# Exploring a nanobody interface with a tetratricopeptide repeat protein

The target, a tetratricopeptide repeat protein from Synechocystis (possibly a single domain of it): MKDYKGAISDFSSAIVTNSQSAVAYNFRGLAKSYLGEHKSAIVDFSKAIAIESSDFAIYNSIGIAEHCLKQYIGAIGDYDKAIEINSQFAITYNRRGVAKHYLGDYKGAIADYNKALQVNPDYTEAKENKAVTESKIGRQWRFW

The starting nanobody: EVQLVESGGGLVQAGGSLRLSCVASGITFGSSYQAWYRQPPGNERDWVATILHEIIVYADSVKGRFTVSRDNAKNTLYLQMNSLEPEDTATYYCWDGYHSIWGQGTLVTVSS

A model of the two together, with the target as the first chain:
């Protein structure tokens, strides 16, 4: 997963074999987003939507791309849609919580981390993110 | 009620121009993700162009001929289509990614 160039190569090969794979376009776009190739990522997501507009994974990936662009409000909206389609994917709740944290909505972020932990109680990243966000709330109260 | 309403379609001769509009109600476009798609008769939906915040991308088949713009004051997305060809014949759909909704479409027919 951290070999984004390798992932792009693999999914590009998959697209050559089957040009109607929404999954391949979605994950190639996601890898491009992590590399900062934002225009190319958006092209891939747009092609995935043309093939399959009801797949929650595409909305999760667009939310990540928006987060990489620091467009946290937009990211939350796409995570909302992903959750509407599939409410049992813990990663999306965690990512929405992170976006809310960056907007300063710490209570909303903690609620989302708790939902991620409700879906997957062993989700280490959500536990860590929750603790970081809780420290921001405690720090605020210290100055009163 | 949340909806997107496309307009500006019609019959046009090859080489001509049309400007499509997509007006949002019940939602605000803002600077989030919006796109134009098209469905040629008897074919699958095809991507045309996307605007995400300040980034605009086009399908290779329309690049240089089509221009997307957004007027946030009017809550309207536009598609300016120039140098139209018969293969541009399709129903054109506006899509808002933030709310994940489609417009009802506007038919563009380009005759030779």
């Amino acid at each position: 997963m951290k070999d984004y160039k390798g992932a792009i190569s693999d999914f590009s090969s998959a697209i050559v074999t089957n040009s109607q794979s929404a999954v391949a376009y979605n994950f190639r776009g996601l890898a491009k987003s992590y590399l900062g190739e934002h225009k190319s990522a958006i092209v891939d997501f747009s092609k995935a939507i043309a093939i399959e507009s009801s797949d929650f994974a595409i909305y999760n990936s667009i939310g990540i791309a928006e987060h990489c662009l620091k467009q946290y409000i937009g990211a939350i909206g796409d995570y909302d849609k992903a959750i509407e389609i599939n409410s049992q994917f813990a990663i999306t709740y965690n990512r929405r919580g992170v976006a809310k944290h960056y907007l300063g909505d710490y209570k909303g972020a903690i609620a989302d981390y708790n939902k991620a932990l409700q879906v997957n109680p062993d989700y280490t990243e959500a536990k860590e993110n929750k603790a970081v966000t809780e420290s921001k709330i405690g720090r605020q109260w210290r100055f009163w | 009620e949340v909806q997107l309403v496309e307009s500006g379609g019609g019959l046009v001769q090859a080489g001509g121009s049309l400007r499509l509009s997509c007006v949002a109600s019940g939602i605000t476009f803002g600077s989030s993700y919006q796109a134009w798609y098209r469905q040629p008769p008897g074919n699958e939906r095809d991507w045309v162009a996307t605007i995400l915040h300040e980034i605009i991308v086009y399908a290779d088949s329309v690049k240089g001929r089509f221009t997307v713009s957004r007027d946030n004051a009017k809550n309207t997305l536009y598609l300016q289509m120039n140098s139209l060809e018969p293969e541009d014949t399709a129903t054109y759909y506006c899509w808002d990614g933030y709310h994940s909704i489609w417009g009802q479409g506007t038919l563009v027919t380009v005759s030779s």

The site was mostly helical, with hydrophobic target residues such as I42, I49 and I62 alongside polar S46 and Y59 and charged E66, D78 and K81. The nanobody met it with all three CDRs and part of its framework. Numbering is sequential along each chain rather than by an antibody scheme.

All structures and binding changes here were predicted by computer, not measured. Each step was compared with the reference, the best design up to that point.

## Step 1: Y33A

Y33A was expected to reduce affinity sharply. The CDR1 tyrosine had rested against target I62, and with alanine no reliable binding pose emerged. Removing the ring probably left too little to fill that space.

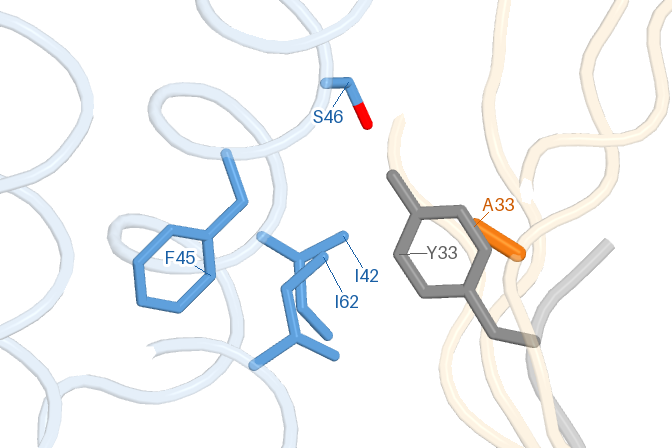
Y33A near target I42, F45, S46 and I62, with the old side chain gray, the new one orange and target residues blue. Here and below, any dashes link polar atoms that lie close in one sampled model; the text goes by what most predictions agree on, which may be fewer bonds.

## Step 2: L52N+V57L+W95Y+Y98P

A large loss of affinity was predicted for L52N+V57L+W95Y+Y98P. In CDR2, L52 had touched target I42 and E66, and V57 target K39, I42 and V43. In CDR3, W95 had covered target I49 and Y59, and Y98 target G74 and G77. The variant could not be docked convincingly, and no single mutation could be blamed.

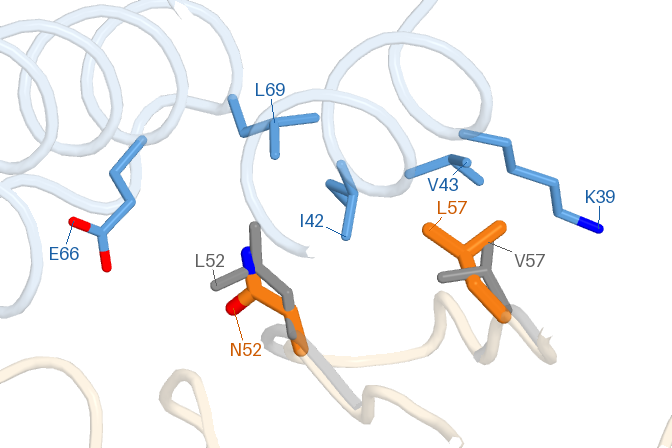
V57L and L52N, overlaid on the earlier pose, near target K39, I42, V43 and E66.

## Step 3: S100R

S100R was also expected to weaken binding greatly. This CDR3 serine had hydrogen-bonded to target Y59 and lain against K81. Arginine is bulky and shares that lysine's charge, which may have mattered, but the pose was too uncertain to tell.

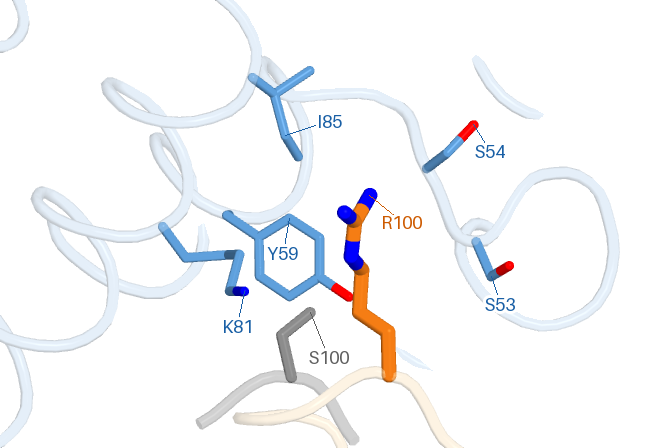
S100R beside target Y59, K81 and I85.

## Step 4: G97K

With G97K, expected affinity fell. The CDR3 glycine had only grazed target D78, whereas lysine packed against target Y59 and D78 and formed salt bridges with E66 and D78. These attractive-looking contacts did not explain the loss, and the starting design remained the reference.

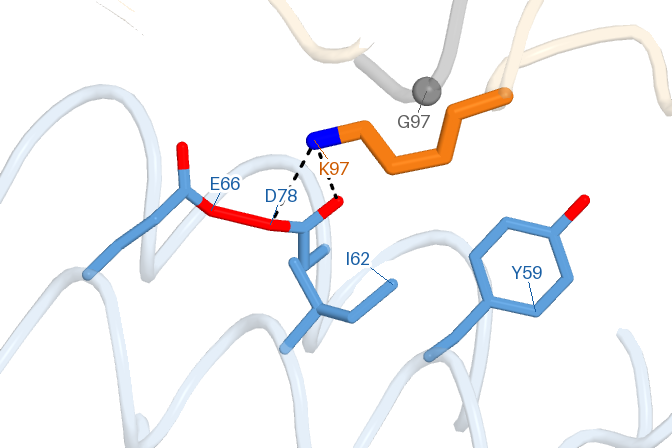
G97K among target Y59, I62, E66 and D78.

## Step 5: Y33F

Y33F was expected to enhance affinity and became the reference. Tyrosine had packed against target I62, while phenylalanine also reached S46 and I49. Without the hydroxyl, the ring apparently settled better into this largely hydrophobic patch.

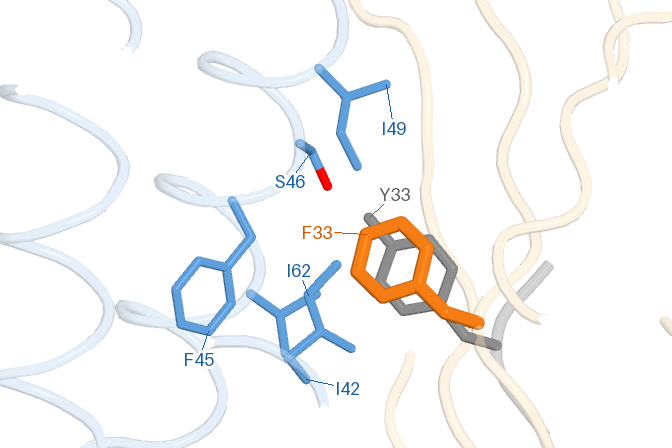
Y33F near target F45, S46, I49 and I62.

## Step 6: F33V

Predicted affinity dropped steeply with F33V. Valine merely brushed target S46 and I49 and missed I62. Binder Y37 also lost its packing on target S46, as did binder L52 on target E66. Being hydrophobic seemed insufficient without the ring's reach.

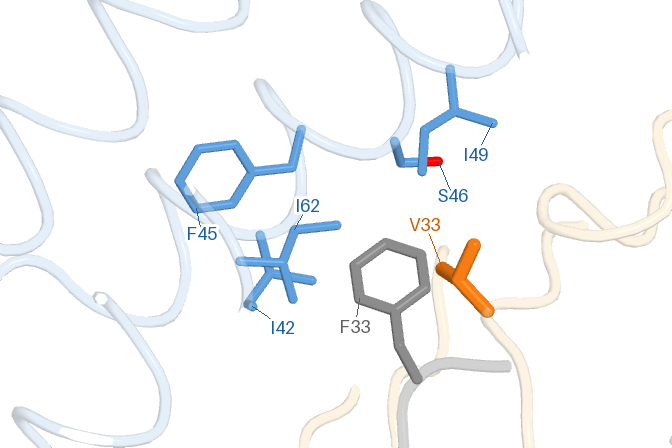
F33V facing target S46, I49 and I62.

## Step 7: Y98N

Y98N left expected affinity about the same and was not kept. Tyrosine's packing on target G77 gave way to glancing contacts with G77, D78 and K81, while binder S100 gained a hydrogen bond to the target S53 backbone. An aromatic ring seemed dispensable here.

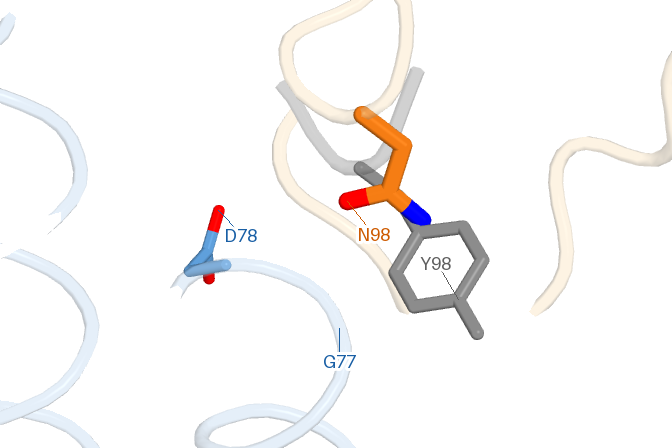
Y98N beside target G77 and D78.

## Step 8: I55D+G97D+Y98K+S100R

The combination I55D+G97D+Y98K+S100R was expected to reduce affinity severely. Binder position 55 lost target L69, and position 98 traded packing on target G77 for a faint touch on K81. Binder D97 sat near target D78, while binder R100 lacked serine's hydrogen bond to target Y59 and approached K81. Like-charge repulsion plausibly contributed, though the individual effects were not separated.

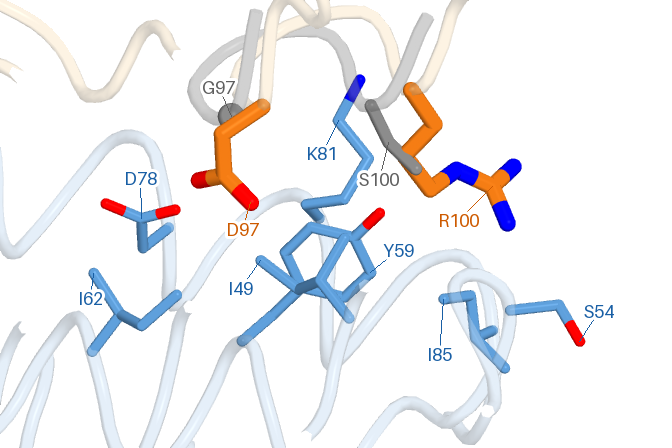
S100R and G97D near target Y59, D78, K81 and I85.

## Step 9: F33I

For F33I, the prediction was weaker binding. Isoleucine kept target S46 but lost I49 and I62, and the nanobody shifted. Despite new contacts elsewhere, framework Y37 lost its hold on target S46 and I49. A branched side chain seemed a poor substitute for a flat ring.

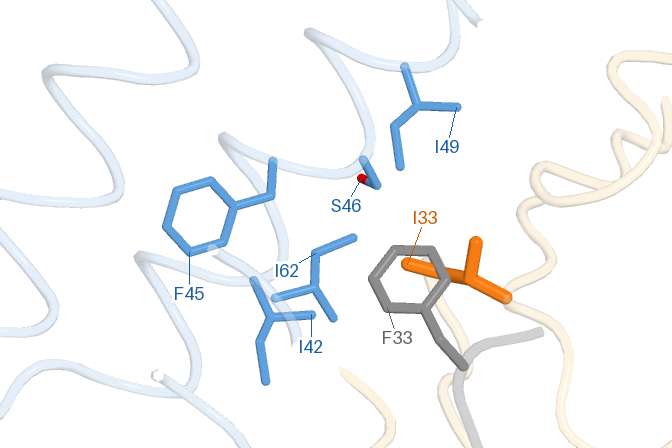
F33I near target S46, I49 and I62.

## Step 10: Y98R

Y98R was expected to enhance affinity, making it the new reference. Arginine still packed on target G77 and added a hydrogen bond to the G74 backbone and a salt bridge with D78, so its length and charge probably helped. Binder S100 gained a hydrogen bond to the target S53 backbone but stopped packing on K81.

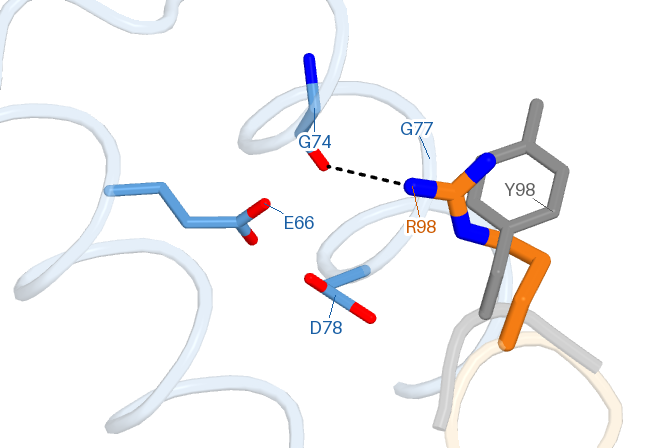
Y98R alongside target G74, G77 and D78.

## Step 11: G30L+H53Y+I56E+G97H

Expected affinity rose with G30L+H53Y+I56E+G97H, and all four mutations were carried forward. In CDR2, Y53 kept histidine's hydrogen bond to target E66 and contact with Q71, adding packing on E66 and L69. In CDR3, H97 went well beyond glycine, packing against target I58, Y59 and I62 and hydrogen-bonding to D78 and, through the backbone, to Y59.

Binder position 30 made no lasting contact before or after, and position 56 still only skimmed target K39. Some contacts were lost, including binder W95 with target Y59. The new rings were the likeliest contributors, but neither was introduced alone.

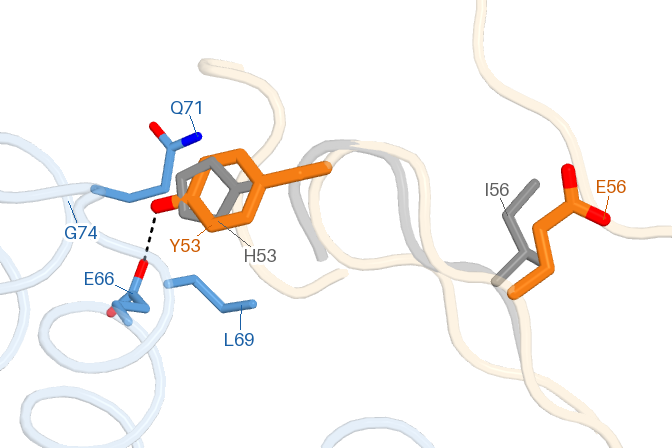
H53Y and I56E, with target E66, L69, Q71 and G74.

## Step 12: R98I

R98I was expected to make little difference to affinity, so arginine stayed. In this reference, R98's only steady contact was packing on target G77, and isoleucine packed on both G77 and D78. The earlier salt bridge was already absent, which may explain why the charge could be spared.

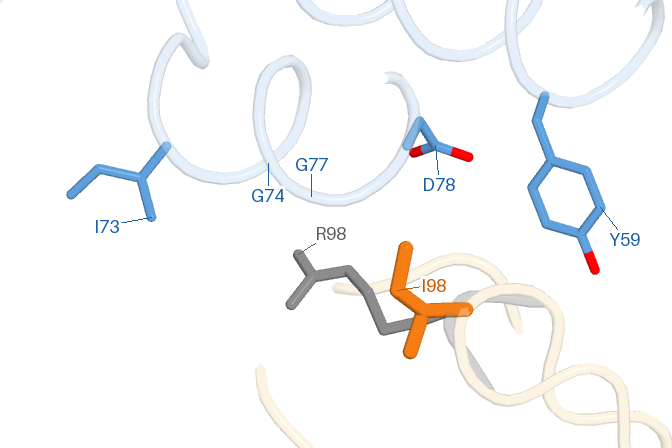
R98I near target G74, G77 and D78.

## Step 13: F33I+L52I+Y53D+R98V

Much weaker binding was predicted for F33I+L52I+Y53D+R98V. The pose moved, and binder position 33 left target F45, S46, I49 and I62 for E66. Binder I52 retained target I42, but D53 kept only target Q71 and V98 made just light contacts. Framework Y37 came away from target S46 and I49, as with F33I alone, though the other mutations may have added to the loss.

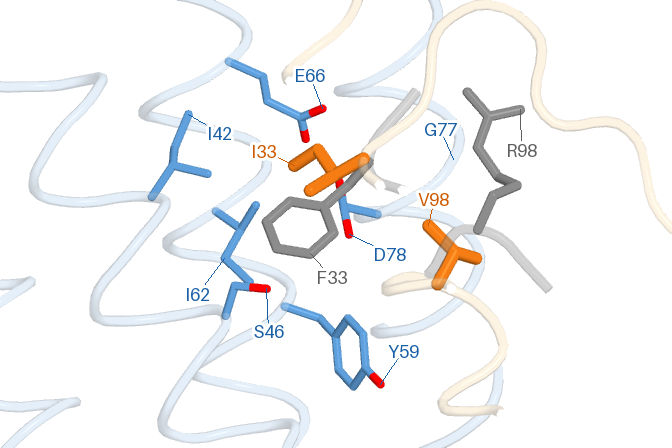
F33I and R98V with target S46, I62, E66, G77 and D78.

## Step 14: I55L

Expected affinity held steady with I55L, which was not adopted. Both side chains packed against target K39, I42 and L69, suggesting that this CDR2 position accepted either hydrophobic shape.

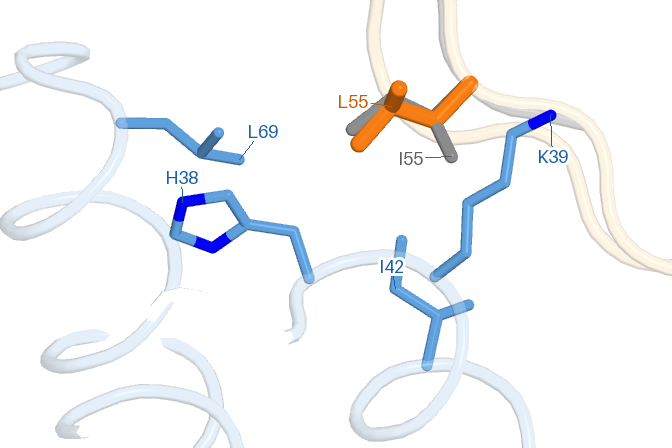
I55L against target K39, I42 and L69.

## Step 15: F33N+Y53H+V57A+R98Y

F33N+Y53H+V57A+R98Y was expected to reduce affinity drastically, and it yielded no trustworthy pose. It removed the ring beside target I62, trimmed the valine covering target I42 and V43, and restored the original binder residues at 53 and 98. Lost hydrophobic packing was a plausible but unisolated cause.

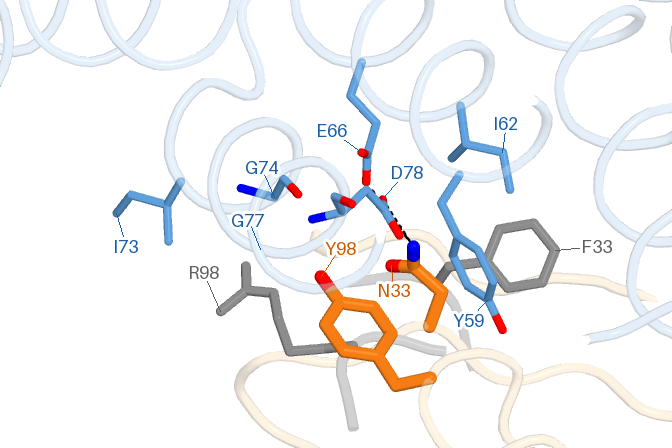
R98Y and F33N near target I62, G74, G77 and D78.

## Step 16: Y53R

Y53R lowered expected affinity and was dropped. Arginine packed against and hydrogen-bonded to target Q71, but gave up tyrosine's contacts with E66 and L69. No salt bridge formed with target E66, and binder L52's renewed packing there apparently could not compensate.

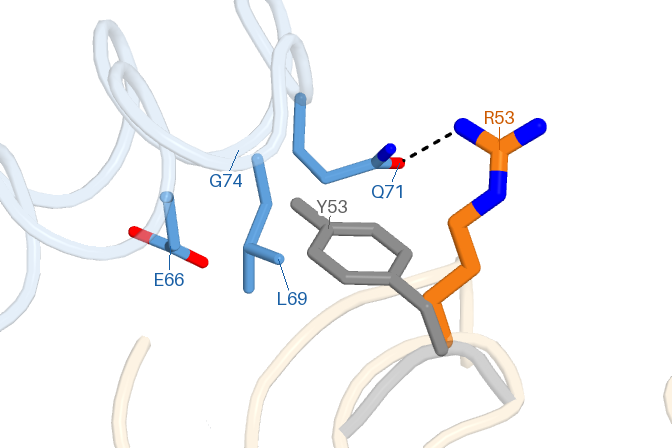
Y53R near target E66, L69 and Q71.

## The final design and what the target wants

The best design came from step 11 and carried G30L+Y33F+H53Y+I56E+G97H+Y98R. It had a confidently modelled interface and was expected to bind far better than the start.

Its sequence: EVQLVESGGGLVQAGGSLRLSCVASGITFLSSFQAWYRQPPGNERDWVATILYEIEVYADSVKGRFTVSRDNAKNTLYLQMNSLEPEDTATYYCWDHRHSIWGQGTLVTVSS

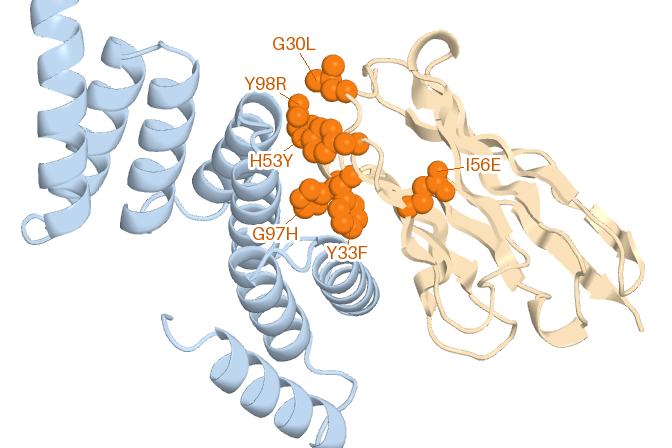
The final complex, with the target pale blue, the binder pale orange and side chains that differ from the start as orange spheres.

Most clearly, the predictions favor phenylalanine at binder position 33, against target F45, S46, I49 and I62. Around it, framework Y37 and W47 and CDR2 T50 hydrogen-bonded to target S46, while binder W95 and W102 covered target I49. Binder L52, I55 and V57 supplied hydrophobic packing on target I42, with leucine equally acceptable at 55. Most of these supporting residues were never varied alone.

The favored design also had tyrosine at 53, spanning target E66, L69 and Q71, and histidine at 97, combining packing near target Y59 with a hydrogen bond to D78. Both arrived within a group of mutations. The predictions support a small hydrogen-bonding serine at 100, facing target Y59. Position 98 was more forgiving: arginine improved on tyrosine, and isoleucine later matched arginine.

They argue against small or branched residues at binder position 33, arginine at 53 or 100, and lysine at 97, and suggest caution about placing like charges beside target D78 or K81. Even opposite charges did not guarantee a predicted gain, so a side chain's fit deserves as much attention as its charge.